# Annotated mutations in a nanobody against a DUF317 domain-containing protein

The target was a DUF317 domain-containing protein, or possibly one domain of it.

Target sequence: MSWASWTTSGVFAGTGGVRTEEAGILSGDLTVHTTWSDGQASVAVQYSGSSDWFTLAGSPVPCPSEEESRAFHQSVVEAVRAGAGATVPPDGTAPAAPPTPAS

Starting nanobody, numbered sequentially like the target: DVQLVESGGGVVQPGGSLRLSCVASGYASSTLQHGWYRQAPGKEREKVAHILKSDRILYADSAKGRFTISRDESKNTVYLQMNSLRPEDTAAYYCRADNPPEGKIYWGQGTLVTVSS

The two are predicted to dock like this:
């Protein structure tokens, strides 16, 4: 059974923070942790140095290989830095309402 | 292996109370965080409450002031005390346990709560 994990500390969330399942929006100095196992990637975040982890919304996503999970982790880190209520980067299977500019 | 078994659901009148229990086995409860979710027929599953490994507690707005989550490590059990119940609280209630860095989420089978006169 294969698995891998990737961790980046000191990731400062951009304005608007990131969306988590447990606590809603987190902002500030975050540590991002991606775990690849069983063909899926799961993403957790914590305030750096704390003990509580939160699930980044939209996680888990399909991820067929360890190599792809490394690239995915980097894209997650960039999304967290961008902020704006970030969730796990592009999930074509998520039934999200499109952010249509109706106004 | 890891198992979560909910109990305590039932039929209750509006304004009544119920206490849900979630008995955990296959792990020490201090190694995971826990939560309660609910799903009414035809609706999406929604968060009710979480208790983190640090014992920090987070509630959904719909639960604040009426519901209380707690944990008894000696019994490996998580509780949801539900007071002032309303018909819109009618749902299947599910216990959840996970450790987000590990990526595995454990769910119980659910216990049904019906609030009606």

All structures and binding effects were predicted in silico, not measured.

## 1. Lys53Phe + Asp98Trp

Under the Lys53Phe + Asp98Trp variant, interaction with the target was predicted to be favoured. In CDR2, Lys53 had only grazed target Asp52; phenylalanine made a backbone hydrogen bond to it and packed against target Ser51 and Trp53. In CDR3, Asp98 had sat near the like charge of target Glu22, whereas tryptophan lay against target Ala44, Trp53, Phe54 and Thr55.

The pose shifted: binder Gln33 traded its hydrogen bond to Glu22 for one to the target's Trp53 backbone, and binder Pro100 and Pro101 lost some packing. Less repulsion and more aromatic contact probably helped, though neither mutation was tested alone. This candidate became the parent sequence.

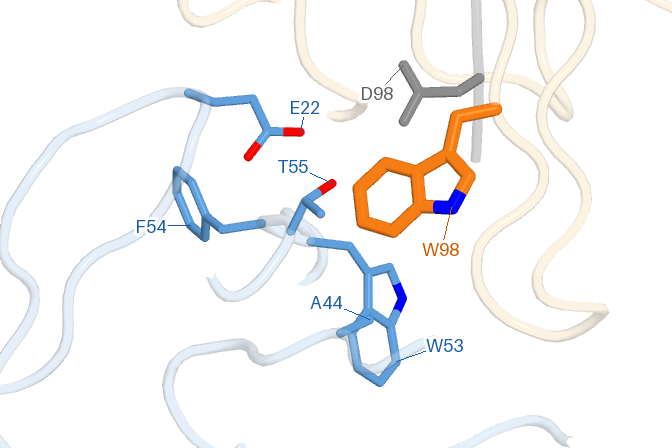
Asp98Trp near target Glu22, Ala44, Trp53, Phe54 and Thr55, with the old side chain gray, the new one orange and target residues blue. Only one of the repeated predictions is pictured each time, with dashes for its possible hydrogen bonds; the text goes by what most predictions agree on, which may be fewer bonds.

## 2. Trp98Ile + Pro100Val

Looking at Trp98Ile + Pro100Val, the predicted binding verdict was strongly unfavourable. Both CDR3 residues had rested on target Trp53, and the candidate could not be placed reliably. Isoleucine offers less surface than tryptophan and valine lacks proline's rigidity, so either could have undermined the fit. The parent sequence stayed.

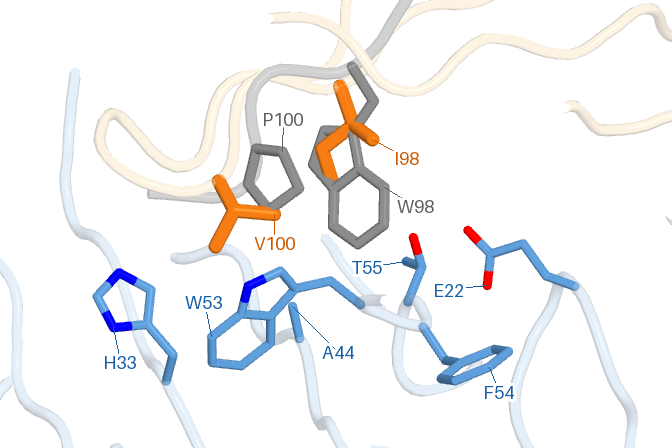
Trp98Ile + Pro100Val near target Ala44, Trp53, Phe54 and Thr55.

## 3. Phe53Ile + Arg56Asp

The computed result for Phe53Ile + Arg56Asp was a large setback, with no dependable pose. In CDR2, isoleucine removed the ring that had met target Ser51 and Trp53. Arg56 had only brushed target Asp52 and Phe54, but an acid there might repel Asp52. Both mutations were dropped.

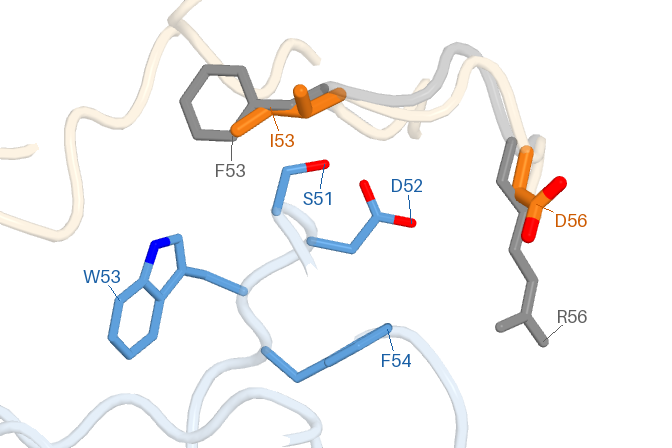
Phe53Ile + Arg56Asp near target Ser51, Asp52, Trp53 and Phe54.

## 4. Ile57Thr + Leu58Ile

With Ile57Thr + Leu58Ile, interaction was predicted to be essentially unaffected. CDR2 position 57 made no lasting target contact with either side chain. Ile58 packed against target Glu22 and Ala23 as leucine had, suggesting that a similarly sized aliphatic group sufficed. The parent sequence was kept.

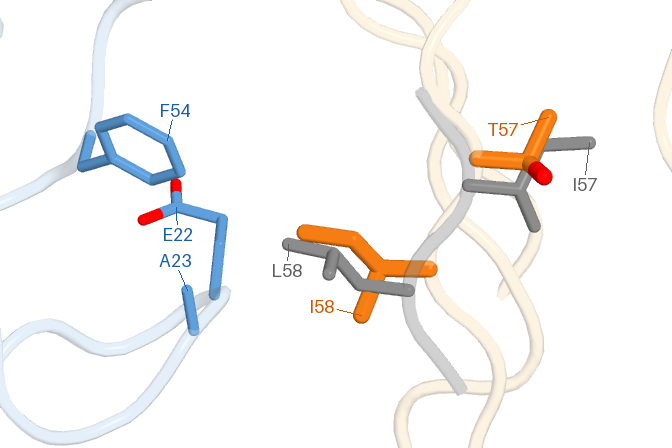
Ile57Thr + Leu58Ile near target Glu22, Ala23 and Phe54.

## 5. Leu52Tyr + Arg96Asn

For Leu52Tyr + Arg96Asn, the modelled verdict was strongly unfavourable, and the binding geometry became uncertain. Leu52 in CDR2 had fitted against target Asp52 and Phe54, where tyrosine may have been too bulky. Arg96 in CDR3 had formed a salt bridge with target Glu22 and a hydrogen bond to Thr55; short, neutral asparagine cannot supply that charge pairing. Neither mutation was retained.

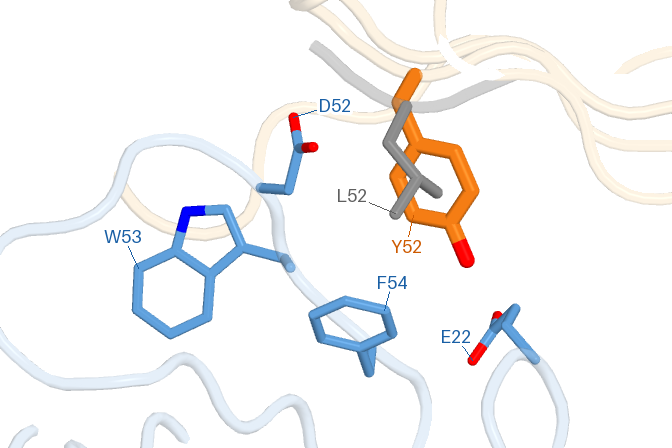
Leu52Tyr near target Glu22, Asp52, Trp53 and Phe54.

## 6. Gln33His

In summary, Gln33His was a large predicted setback. This CDR1 glutamine had packed against target Trp53 and hydrogen-bonded to its backbone. With histidine, no trustworthy pose emerged. Histidine can also form hydrogen bonds, so glutamine's particular reach and flexibility probably mattered. The glutamine stayed.

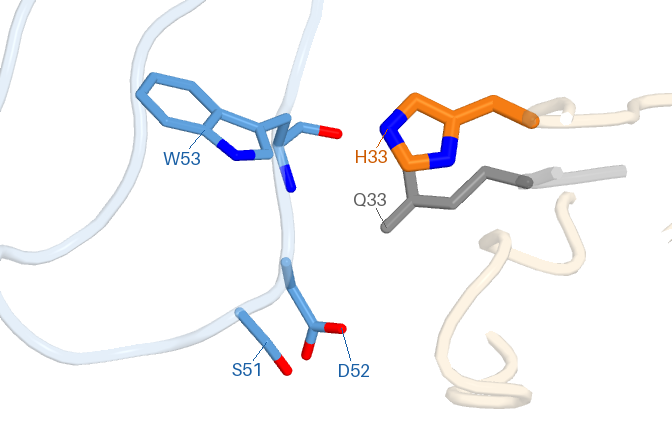
Gln33His near target Ser51, Asp52 and Trp53.

## 7. Leu52Ser + Pro100Glu

Under Leu52Ser + Pro100Glu, interaction was predicted to be heavily disfavoured, and the complex could not be modelled with confidence. Serine removed most of the side chain that had met target Asp52 and Phe54, while glutamate replaced the proline on target Trp53 with a flexible acid. Either could have spoiled hydrophobic packing, and the candidate was discarded.

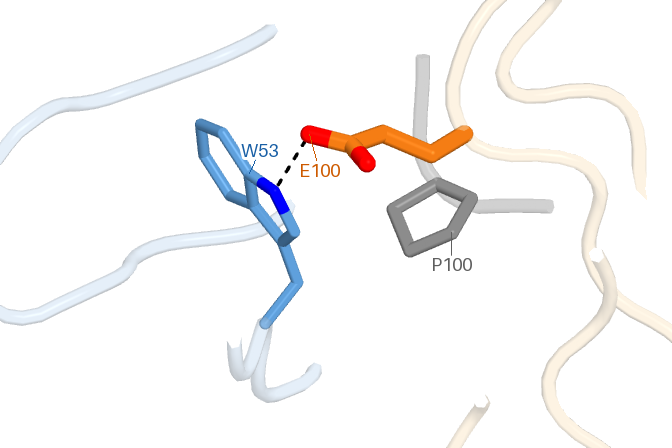
Pro100Glu near target Trp53.

## 8. Gln33Leu + His50Ser

Looking at Gln33Leu + His50Ser, the computed verdict was strongly unfavourable. Leucine lacks the amide that had presumably bonded to the target's Trp53 backbone, and serine is much smaller than the CDR2 histidine that had leaned on target Glu22. No reliable pose was found, and the two effects could not be separated. The parent sequence stood.

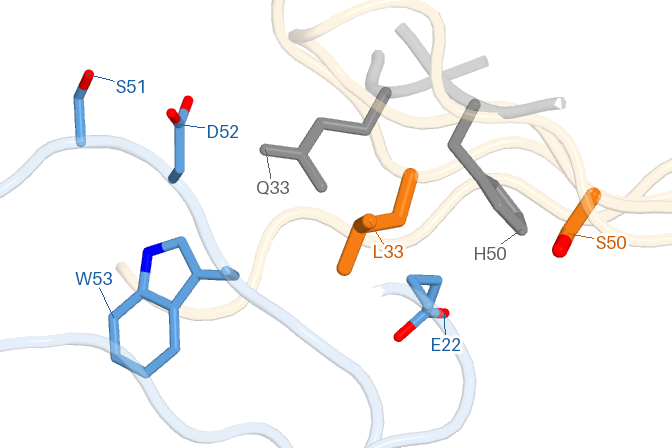
Gln33Leu + His50Ser near target Glu22, Ser51, Asp52 and Trp53.

## 9. Glu102Leu

The prediction for Glu102Leu was a neutral change. In CDR3, glutamate had already packed against target Trp3; leucine did likewise and added a backbone hydrogen bond to it. The contacts did not explain why this brought no clear gain. The mutation was not adopted.

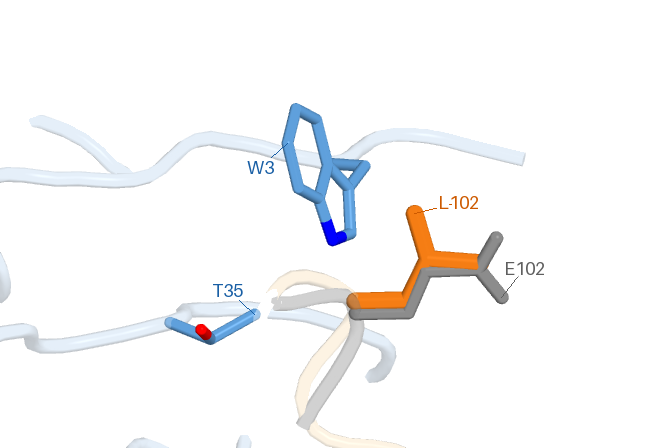
Glu102Leu near target Trp3 and Thr35.

## 10. Ser54Pro + Gly103Val

With Ser54Pro + Gly103Val, interaction was expected to be strongly disfavoured, and no convincing pose remained. Ser54 in CDR2 had hydrogen-bonded to target Asp52 through both backbone and side chain, whereas proline has neither a backbone NH nor a hydroxyl. Gly103 in CDR3 had made a backbone hydrogen bond to target Ser42, an approach that valine might obstruct. Both mutations were rejected.

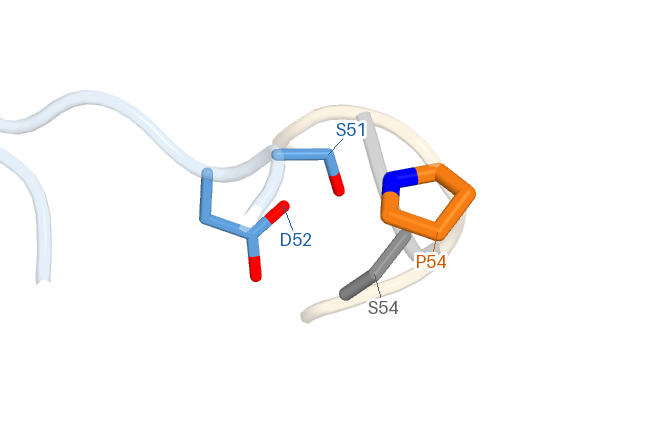
Ser54Pro, laid onto the parent's pose, near target Ser51 and Asp52.

## 11. Pro101Leu

For Pro101Leu, the predicted binding verdict was favourable. This CDR3 position kept its backbone hydrogen bond to target His33, on a strand, and leucine added packing against His33 and target Trp53. Reaching both rings with a longer hydrophobic side chain apparently outweighed the loss of binder Arg96's hydrogen bond to target Thr55. This candidate became the parent sequence.

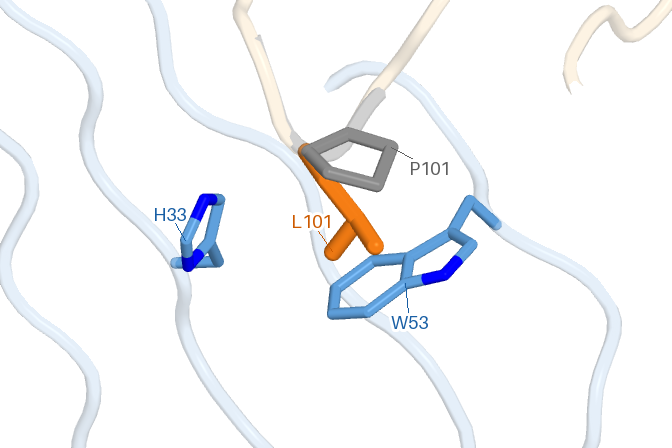
Pro101Leu near target His33 and Trp53.

## 12. Ser54Ile + Arg56Asn

The modelled outcome for Ser54Ile + Arg56Asn was a large setback, leaving the pose unresolved. Isoleucine replaced the hydroxyl bonded to target Asp52 with nonpolar bulk, and asparagine removed a positive charge from the edge of the same loop. Serine's closer contact made its loss the likelier cause, though this was not isolated. The parent sequence stayed.

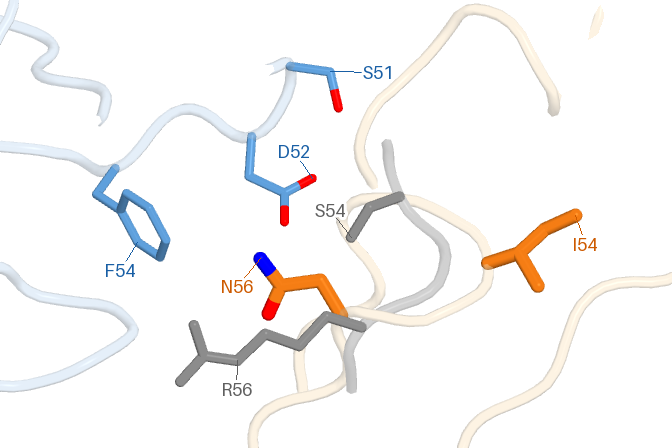
Ser54Ile + Arg56Asn, laid onto the parent's pose, near target Ser51, Asp52 and Phe54.

## 13. Ser54Asp + Arg96Lys

Under Ser54Asp + Arg96Lys, interaction was predicted to be heavily disfavoured, with no credible pose. Aspartate put an acid where serine had bonded to target Asp52, probably causing repulsion. Arg96 only skimmed target Glu22 and Thr55 in this parent; lysine kept its charge but might still have contributed. Neither mutation was kept.

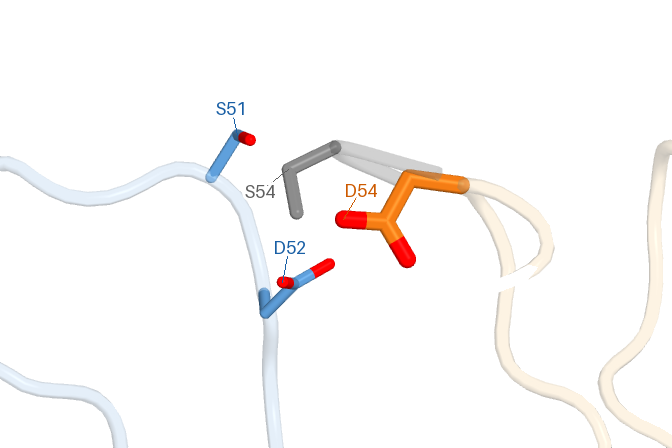
Ser54Asp near target Ser51 and Asp52.

## 14. Phe53Leu + Ser54Thr

Looking at Phe53Leu + Ser54Thr, the computed verdict was unfavourable. Leu53 kept the backbone hydrogen bond to target Asp52 but lost the packing against target Ser51 and Trp53. Thr54 preserved serine's hydrogen bonds and also packed against Asp52. The missing ring therefore seemed the likelier cost, although threonine was not tested alone. The parent sequence was retained.

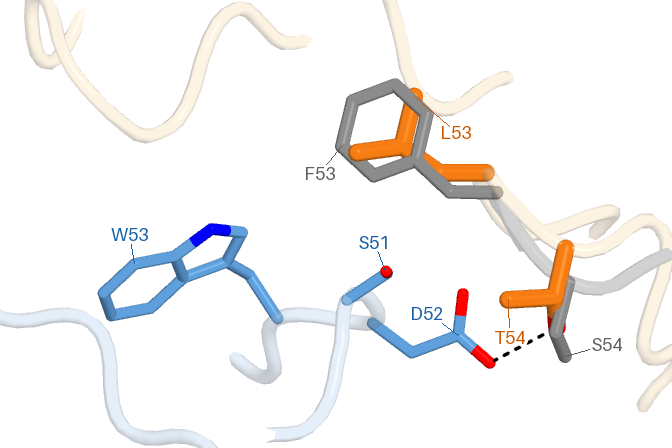
Phe53Leu + Ser54Thr near target Ser51, Asp52 and Trp53.

## 15. Gln33Lys + Leu58Tyr

In summary, Gln33Lys + Leu58Tyr was a large predicted setback, and its placement was unreliable. Lysine put a charge where a neutral amide had met the target's Trp53 backbone, while tyrosine may have crowded target Glu22 and Ala23. Either could have been responsible, and both were dropped.

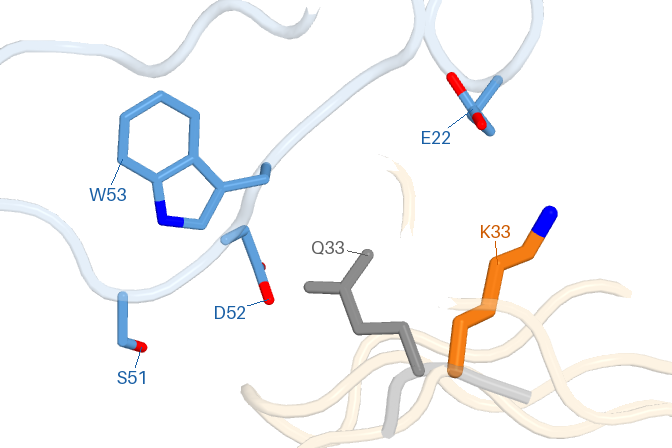
Gln33Lys near target Glu22, Ser51, Asp52 and Trp53.

## 16. Glu102Leu + Ile105Tyr

Under Glu102Leu + Ile105Tyr, interaction was predicted to be strongly favoured. In this parent, Glu102 had only grazed target Thr35; leucine packed against target Trp3 and made a backbone hydrogen bond to it. Further along CDR3, Ile105 had lacked a stable contact, whereas tyrosine hydrogen-bonded to target Thr55. Target Glu21 also gained a salt bridge with binder Arg96, plus a hydrogen bond and packing from framework Tyr37.

Glu102Leu alone had been neutral, which pointed towards the tyrosine. That test preceded Pro101Leu, however, so the mutations may have cooperated. Both were carried forward.

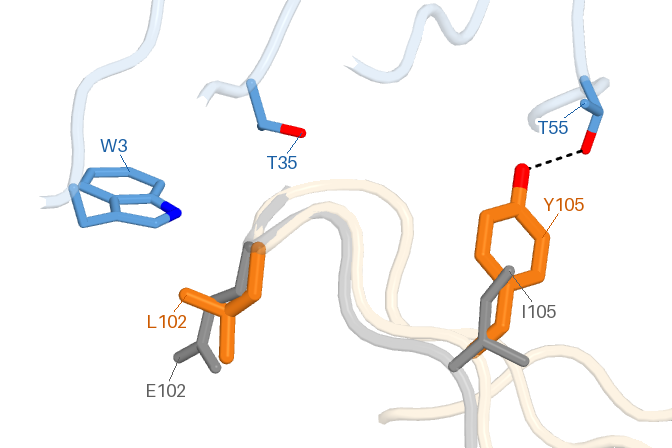
Glu102Leu + Ile105Tyr near target Trp3, Thr35 and Thr55.

## The resulting design

Candidate 16 was the best overall, with a confidently modelled interface and far better predicted binding than the start. It carried Lys53Phe + Asp98Trp + Pro101Leu + Glu102Leu + Ile105Tyr.

Final sequence: DVQLVESGGGVVQPGGSLRLSCVASGYASSTLQHGWYRQAPGKEREKVAHILFSDRILYADSAKGRFTISRDESKNTVYLQMNSLRPEDTAAYYCRAWNPLLGKYYWGQGTLVTVSS

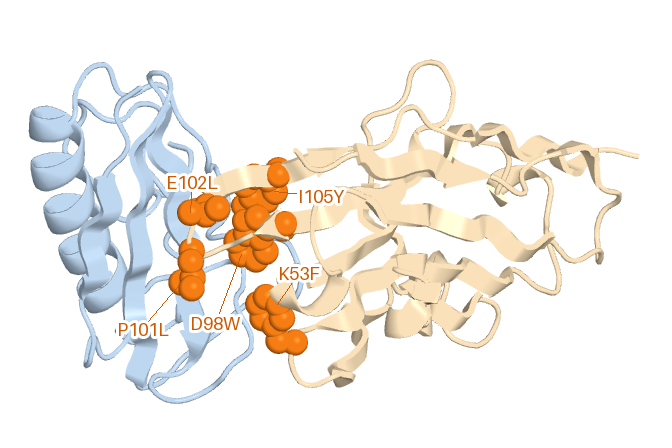
The final complex, with the target pale blue, the binder pale orange and side chains that differ from the start as orange spheres.

## What this target wants from a binder

The predictions favoured surrounding the target's Trp53 and Phe54 loop with hydrophobic side chains: aromatics at binder positions 53 and 98, leucines at 52 and 101, and proline at 100. Polar contacts completed that fit, with binder Gln33 bonding to the target's Trp53 backbone, Ser54 offering a small hydroxyl to target Asp52, and Tyr105 reaching target Thr55. Binder Leu102 extended the interface to target Trp3.

Around target Glu21 and Glu22, the favoured design used a positive charge at binder Arg96, hydrogen bonds from framework Tyr37 and Lys47, and packing from His50 and Leu58, where isoleucine also served. Binder Lys104 paired with target Asp38 and Ser37, although it was never varied.

The predictions argued against replacing binder Gln33, shrinking the aromatics at 53 and 98, removing the hydroxyl at 54, or placing acids near target Glu22 and Asp52. Candidates that changed Leu52, Arg96, Pro100 or Gly103 also fared poorly. Apart from Gln33His, these warnings came from paired mutations, so each remains an inference about the individual position.